Client: The target is a SpoVG family protein from Lactobacillaceae: MFVSSINMCHSKEPNVLMTGAIVLNHAVIIKNIKLIRGTHRLFLKFPETADGRVVYPLSTDLYQYLLQQTIEYYNHYKSEYTNDSDF

The starting minibinder is: MPDFRWYRVTFEIPKGGRTEYRVLLLEILREAVGSIVEELAADYAAEADSARVASWREIPAPQ

Predicted complex (target, then binder):
């Protein structure tokens, strides 16, 4: 499984750095993903259904890959839109 | 327009003398669902012995 696109933007929700959608293998879309600033680490929160079920990667390796891709997207997005590169 | 549909996908995970089941709700291109669910099972098999696809079916979009 590989990330084929990321369509995420900033969120006004507290501790949510990015929100949006990821497409895997050009064929699986995961909407309403959040990149969250936790106390010690960044983590992904996947969407929940009305009955509380969560779309979740099956493996730890897939989760870590998605997390890393989303962090890289955030760092690039932040640099382009804030123009904060002078630091 | 891409033809994404919702699927309820069930995986079987052998755990010694019993089988556990894991259910995911996924939005997948209709034409790709068979290959995607098999690839997901293969990704999981590295962490869960002999994880395999048990079943999948189209569902209405979850609330």
């Amino acid at each position: 499984m590989f990330v084929s696109s990321i369509n995420m933007c900033h969120s006004k929700e507290p501790n949510v750095l990015m929100t949006g959608a990821i497409v895997l293998n050009h064929a699986v879309i995961i909407k309403n993903i959040k990149l969250i600033r936790g106390t010690h680490r960044l983590f992904l929160k996947f969407p929940e259904t009305a009955d509380g079920r969560v779309v979740y990667p099956l493996s730890t390796d897939l989760y870590q890959y998605l997390l890393q891709q989303t962090i890289e997207y955030y760092n690039h997005y932040k640099s382009e839109y804030t123009n904060d590169s002078d630091f | 327009m891409p033809d994404f549909r919702w699927y309820r996908v069930t995986f079987e995970i052998p755990k010694g003398g019993r089988t556990e089941y894991r259910v995911l709700l996924l939005e997948i291109l209709r034409e790709a669902v068979g290959s995607i669910v098999e690839e997901l099972a293969a990704d999981y098999a590295a962490e869960a012995d002999s994880a395999r696809v048990a079943s999948w079916r189209e569902i209405p979009a979850p609330q």

Consultant: All structures and binding outcomes here are computed predictions, with nothing measured.

Client: In the first trial, is the binder swap pair p.Leu40Tyr + p.Pro62Tyr predicted to improve binding?

Consultant: No, predicted binding is far worse. Binder Leu40, in the helix, originally rests against target Met1, and loop residue Pro62 against target Thr49. The variant cannot be placed reliably, so neither tyrosine can be singled out. The starting design remains the parent sequence, the best so far, on which each trial builds.

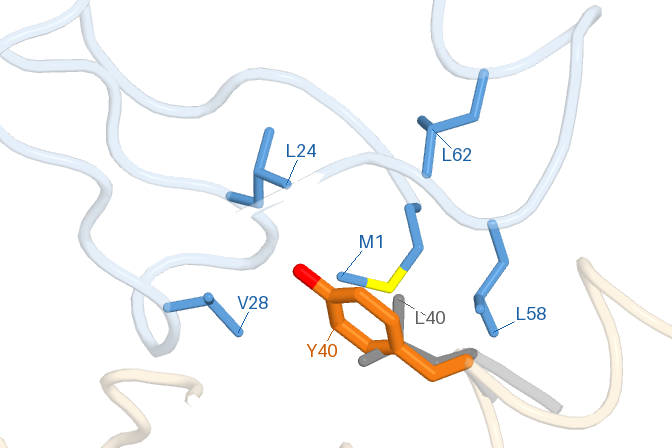
The p.Leu40Tyr swap overlaid on the parent pose near target Met1, Val28 and Leu58, with the old side chain gray, the new orange and target residues blue. The close-ups each come from a single predicted structure, whose polar contacts are dashed; a bond that most other predictions lack is treated as absent in the text.

Client: Does p.Phe11Trp + p.Glu39Tyr + p.Gln63Val give better predicted affinity than the parent sequence?

Consultant: No, much poorer predicted affinity, with no dependable binding arrangement. In the parent sequence, Phe11 touches target Leu58, Glu39 hydrogen-bonds to target Met1 and Asn25, and Gln63 pairs backbones with target Ala50. Losing the glutamate's bonds may contribute.

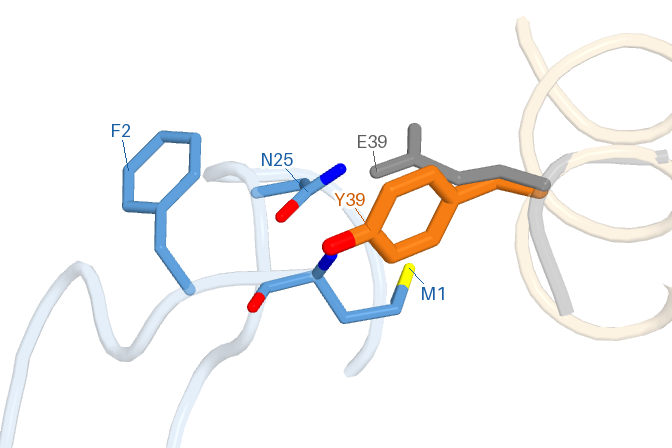
The p.Glu39Tyr swap overlaid on the parent pose near target Met1, Phe2 and Asn25.

Client: Is p.Phe11Tyr + p.Ala32Glu likely to hurt the interaction?

Consultant: Yes, it likely hurts. Binder Tyr11, on the first strand, still meets target Leu58, while helical Glu32 presses against target Ala27, which alanine only grazed. Both put polar groups near nonpolar side chains, a possible cost.

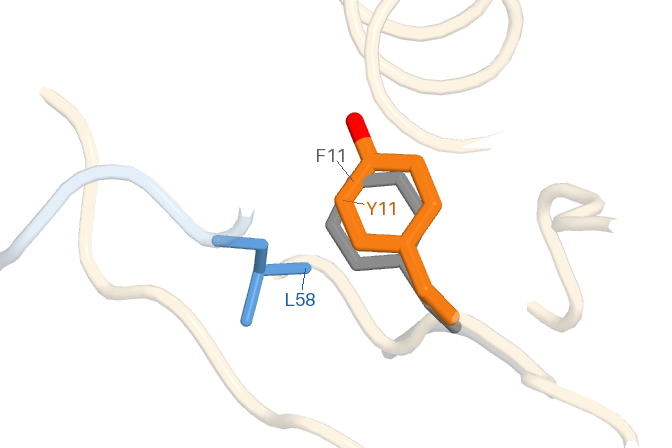
The p.Phe11Tyr swap beside target Leu58.

Client: Does p.Arg22Lys + p.Tyr44Phe improve modelled binding?

Consultant: No, it is predicted to be roughly neutral. Binder position 22, on the second strand, lets go of target Leu58. Helical Phe44 keeps target Leu58 but loses Ser59, and binder Glu39 loses its hydrogen bond to target Met1. The tyrosine hydroxyl seems dispensable here.

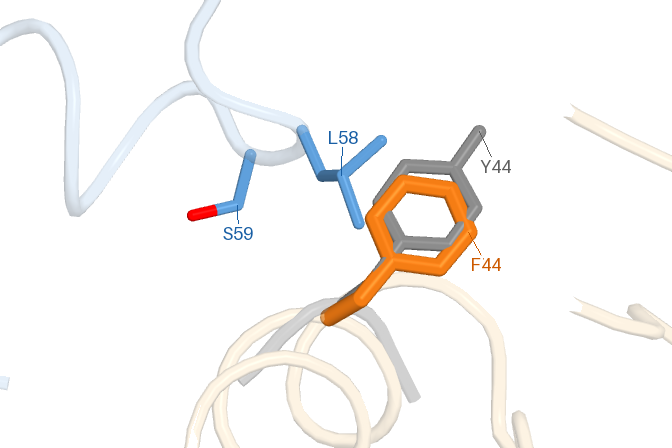
The p.Tyr44Phe swap beside target Leu58 and Ser59.

Client: Does p.Val23Thr + p.Leu29Tyr raise predicted affinity above the parent sequence's?

Consultant: No, predicted affinity is far poorer, and no convincing complex emerges. On the binder's second strand, Val23 only brushed target Arg53, whereas Leu29 lay against target Ala27 and shared a backbone hydrogen bond with it. That makes position 29 the likelier cause, though this trial cannot separate them.

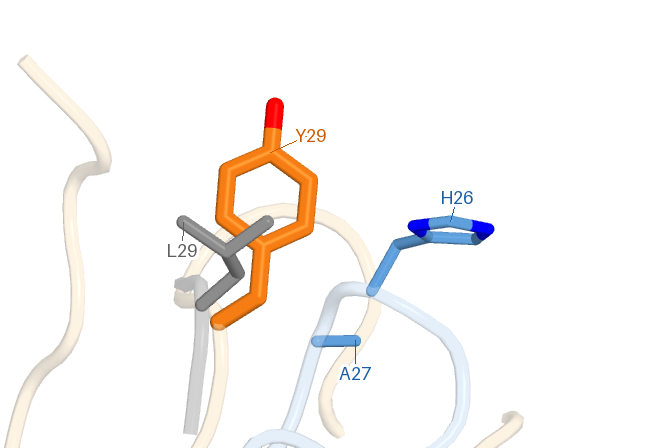
The p.Leu29Tyr swap overlaid on the parent pose near target His26 and Ala27.

Client: Would p.Phe11Val + p.Leu29Ile be expected to harm the interaction?

Consultant: No, it is expected to stay about the same. Binder Ile29 keeps both the packing and the backbone bond with target Ala27, suggesting that a similarly sized aliphatic residue fits. The smaller Val11 gives up target Leu58, while binder Leu26 picks up target Tyr56.

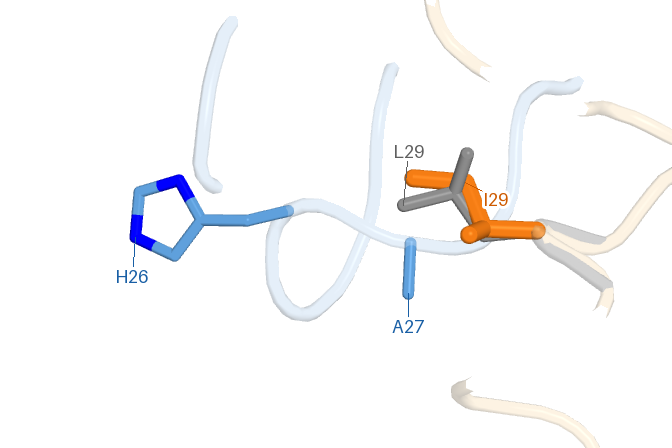
The p.Leu29Ile swap beside target His26 and Ala27.

Client: Is p.Leu25Tyr predicted to improve binding?

Consultant: No, the prediction is roughly neutral. On the binder's second strand, Leu25 only skims target Thr49, Arg53 and Val55. Tyrosine settles against that arginine without evident benefit, so the parent sequence stays.

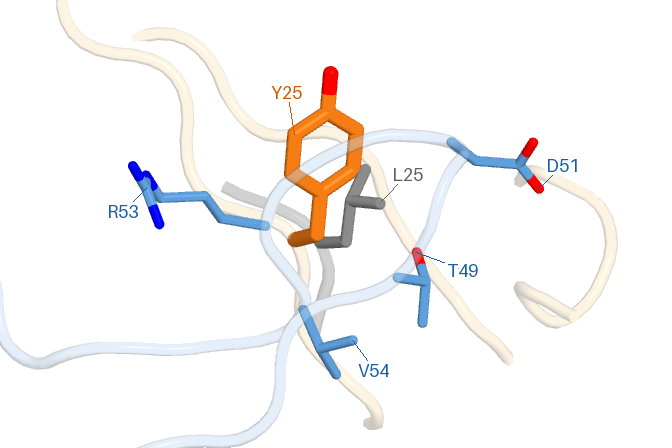
The p.Leu25Tyr swap near target Thr49, Arg53 and Val54.

Client: Does p.Ile36Leu + p.Pro62Val give better computed affinity?

Consultant: No, poorer computed affinity. Binder helix position 36 keeps target Ala27 and Val28 but trades Asn25 for Met1, and binder Glu39 loses its bond to that methionine's backbone. Binder Val62 hardly reaches target Thr49. Either altered helix packing or a looser tail could be responsible.

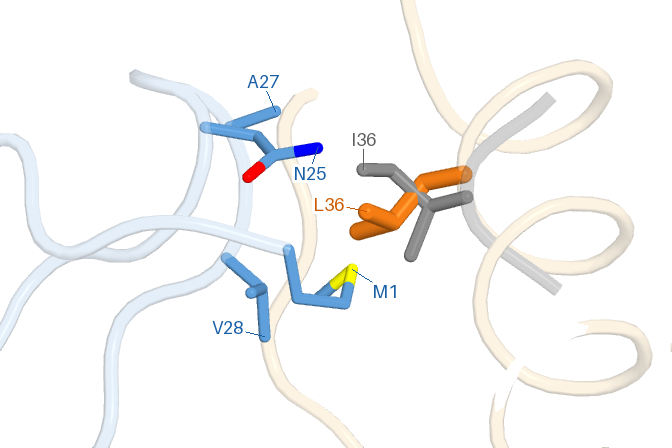
The p.Ile36Leu swap among target Met1, Asn25, Ala27 and Val28.

Client: Is p.Pro14Glu + p.Glu58Pro likely to weaken the interaction?

Consultant: No, it is predicted to help, and this becomes the parent sequence. These positions, on the binder's first and third strands, have no lasting target contact before or after, so contacts do not explain the gain.

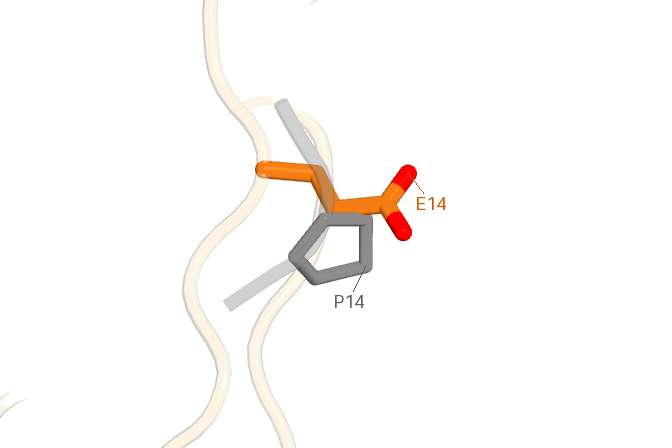
The p.Pro14Glu swap, with no target residue close enough to draw.

Client: Does p.Tyr44Ala improve predicted binding?

Consultant: Yes, predicted binding improves, and the swap is carried forward. Binder Ala44 still touches target Leu58, though no longer Ser59. Binder Asp43 now hydrogen-bonds to that serine and meets target Leu62, while binder Arg22 gains contact with target Leu58. Removing the bulky ring plausibly lets its neighbours settle against this patch.

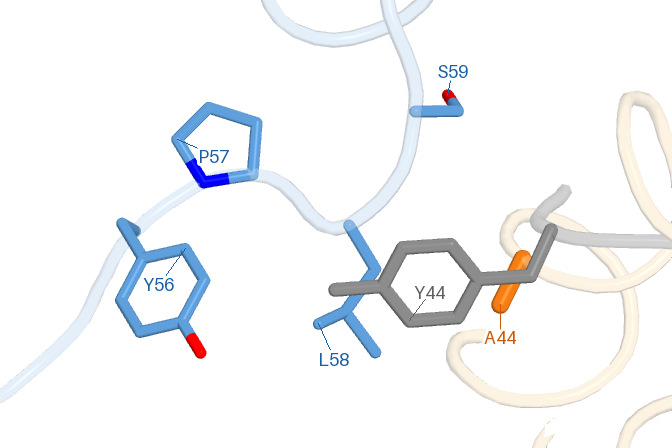
The p.Tyr44Ala swap near target Tyr56, Pro57, Leu58 and Ser59.

Client: Does p.Glu39Thr + p.Ala44Met + p.Glu47Arg beat the parent sequence in predicted affinity?

Consultant: No, predicted affinity is poorer. Binder Arg47 replaces a like-charge pairing with a salt bridge to target Asp61, but gives up glutamate's hydrogen bonds to target Thr60. Binder Thr39 loses the bonds to target Met1 and Asn25, and binder Met44 has no stable hold on target Leu58. These losses along the helix apparently outweigh the new charge pair.

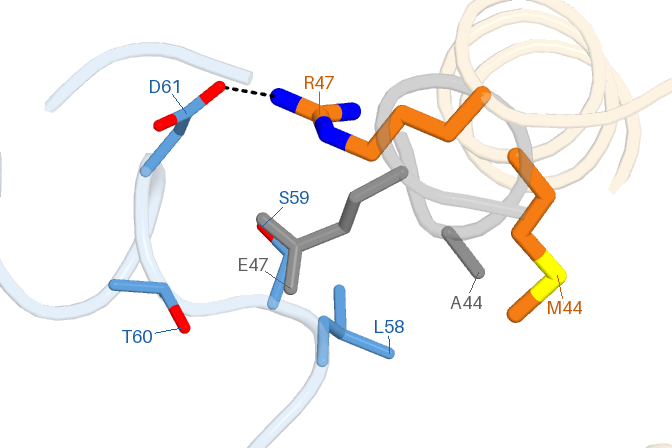
The p.Glu47Arg + p.Ala44Met swaps near target Leu58, Ser59, Thr60 and Asp61.

Client: Is p.Ile36Pro + p.Glu39Asp + p.Asp43Asn likely to hurt the interaction?

Consultant: Yes, it is predicted to hurt badly. Binder Pro36 loses target Asn25, and the shorter Asp39 loses the bond to target Met1's backbone. Binder Asn43 preserves aspartate's contacts. Proline, lacking a backbone amide hydrogen, may also disturb the helix.

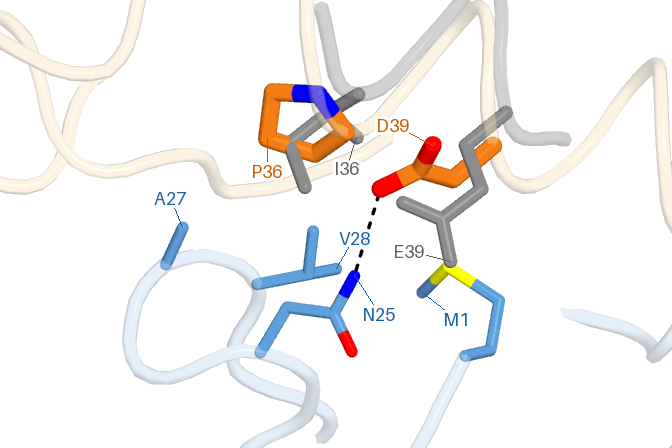
The p.Ile36Pro + p.Glu39Asp swaps near target Met1, Asn25, Ala27 and Val28.

Client: Does p.Leu24Ile + p.Ile36Met improve modelled binding?

Consultant: No, modelled binding worsens. Binder Leu24, on the second strand, spans target Val55, Tyr56 and Leu58, while isoleucine reaches only the last. Binder Met36 keeps the same partners, but nearby Glu39 again loses its bond to target Met1. Shape seems to matter even among hydrophobic residues.

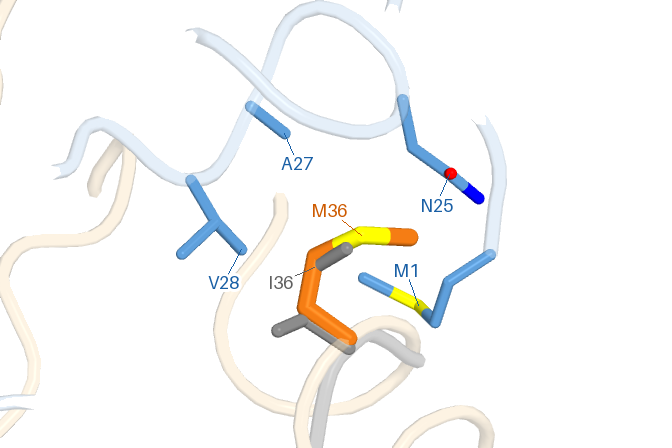
The p.Ile36Met swap among target Met1, Asn25, Ala27 and Val28.

Client: Does p.Leu25Tyr give better predicted affinity on the current parent sequence?

Consultant: No, poorer predicted affinity. Here binder Leu25 contacts target Val54 and pairs backbones with it. Tyrosine exchanges both for packing and a hydrogen bond with target Arg53, and binder Leu26 loses target Val55. The previously neutral swap may cost more now that there is strand pairing to lose.

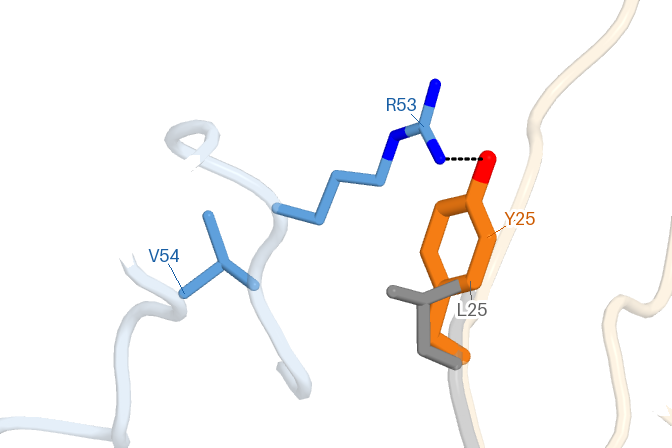
The p.Leu25Tyr swap beside target Arg53 and Val54.

Client: Would p.Arg22Pro + p.Ala32Glu + p.Leu40Lys be expected to damage the interaction?

Consultant: Yes, the expected damage is large, leaving the binder's placement uncertain. Binder Arg22 and Leu40 previously met target Leu58 and Met1 respectively, and binder Ala32 grazed target Ala27. Proline in a strand and new charges beside nonpolar residues are all plausible causes.

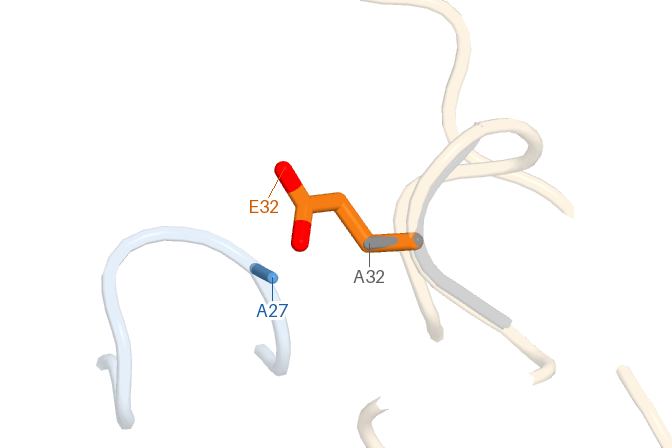
The p.Ala32Glu swap overlaid on the parent pose near target Ala27.

Client: Is p.Lys15Asp + p.Arg22Lys + p.Leu25Tyr predicted to improve binding?

Consultant: Yes, predicted binding improves, and all three enter the parent sequence. Binder Tyr25 now lies against target Arg53 and Val54 while preserving the backbone bond to the latter. Binder Ile59 also meets that arginine, and binder Pro60's backbone hydrogen-bonds to it. Binder Lys22 keeps target Leu58, and position 15 stays off the interface. Engaging the arginine without sacrificing strand pairing may explain the gain, but tyrosine alone did not help, so credit goes to the combination.

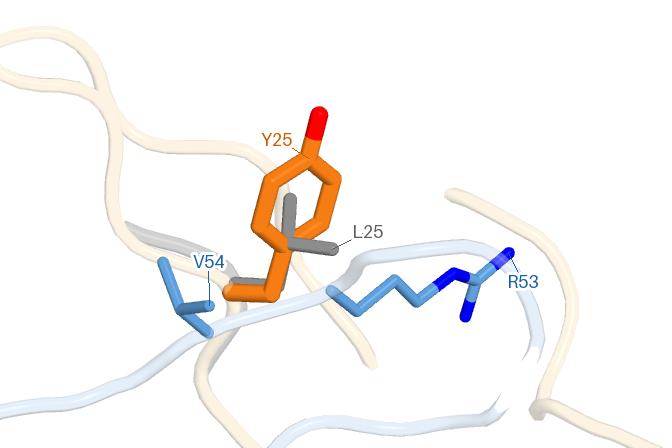
The p.Leu25Tyr swap with target Arg53 and Val54.

Client: Does p.Tyr25Glu + p.Leu29Tyr + p.Ala61Trp give better computed affinity?

Consultant: No, far poorer computed affinity. Binder Glu25 forms a salt bridge with target Arg53 and keeps the backbone bond to target Val54, but loses packing there. Binder Tyr29 retains target Ala27, and loop residue Trp61 merely brushes target Lys31 instead of Arg53. These contacts hardly explain so large a drop.

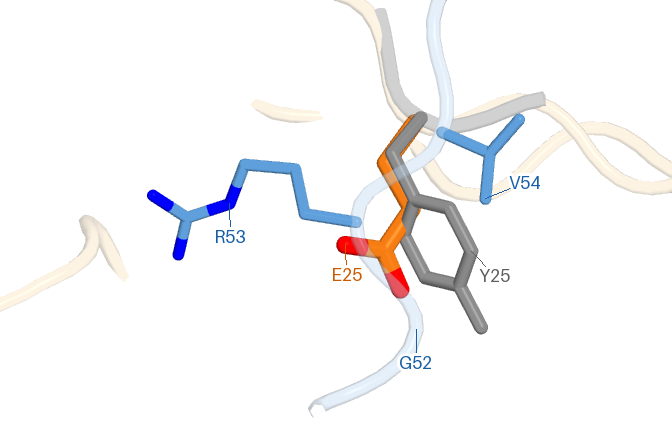
The p.Tyr25Glu swap near target Gly52, Arg53 and Val54.

Client: Is p.Glu27Arg + p.Leu29Tyr + p.Leu40Phe likely to hurt the interaction?

Consultant: Yes, it likely hurts greatly, with no trustworthy complex predicted. Binder Glu27 paired backbones with target Ile29 and formed a salt bridge with target Lys31, which arginine could repel. Rings also replace the binder leucines facing target Ala27 and Met1, so the cause remains unresolved.

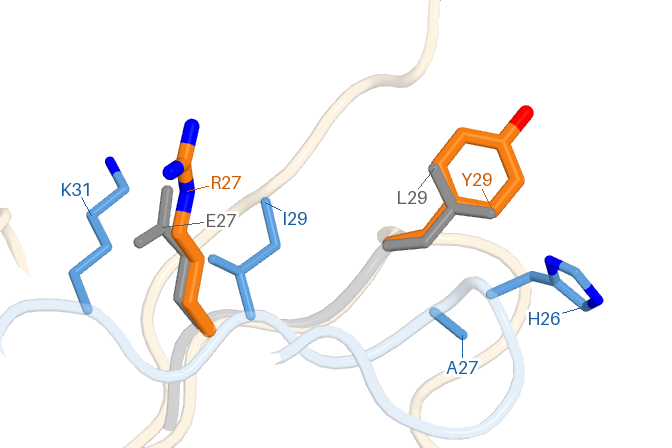
The p.Glu27Arg + p.Leu29Tyr swaps overlaid on the parent pose near target His26, Ala27, Ile29 and Lys31.

Client: Does p.Leu29Phe improve predicted binding?

Consultant: No, predicted binding is far worse. Binder Phe29 keeps leucine's packing and backbone bond with target Ala27, so the contacts offer no explanation. Still, this lone swap, the three poor variants containing Tyr29 and the tolerated isoleucine together suggest that aromatic rings suit this position badly.

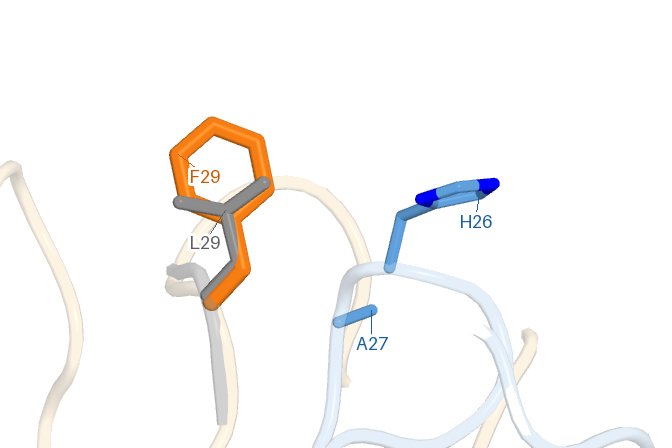
The p.Leu29Phe swap beside target His26 and Ala27.

Client: Which design is best overall?

Consultant: The one carrying p.Pro14Glu + p.Lys15Asp + p.Arg22Lys + p.Leu25Tyr + p.Tyr44Ala + p.Glu58Pro, with a confidently modelled interface and far better predicted binding than the start: MPDFRWYRVTFEIEDGGRTEYKVLYLEILREAVGSIVEELAADAAAEADSARVASWRPIPAPQ

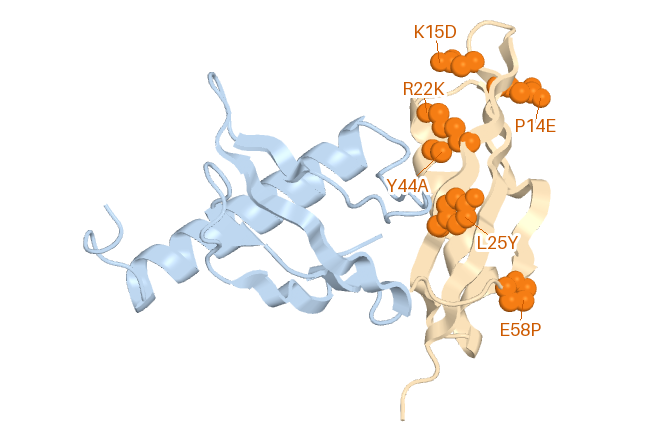
The whole final complex, with the target pale blue, the binder pale orange and side chains that differ from the start as orange spheres.

Client: What does this target want from a binder?

Consultant: The predictions favor a binder strand whose positions 25, 27 and 29 pair backbones with target Val54, Ile29 and Ala27. That strand carries leucine or isoleucine at 29, glutamate at 27 facing target Lys31, and tyrosine at 25 against target Arg53, provided its backbone bond survives. Around target Leu58, they favor binder Leu24 and a small alanine at 44, the only swap to help on its own. Along the helix, they favor keeping binder Ile36 and Leu40 for hydrophobic packing, Glu39 for hydrogen bonds to target Met1 and Asn25, and Glu47 for those to target Thr60.

They argue most clearly against aromatics at binder position 29. On evidence from combined swaps only, they also disfavor rings or charge at 40, replacing the isoleucine at 36, proline at 22, and gaining a salt bridge at the expense of existing packing or hydrogen bonds.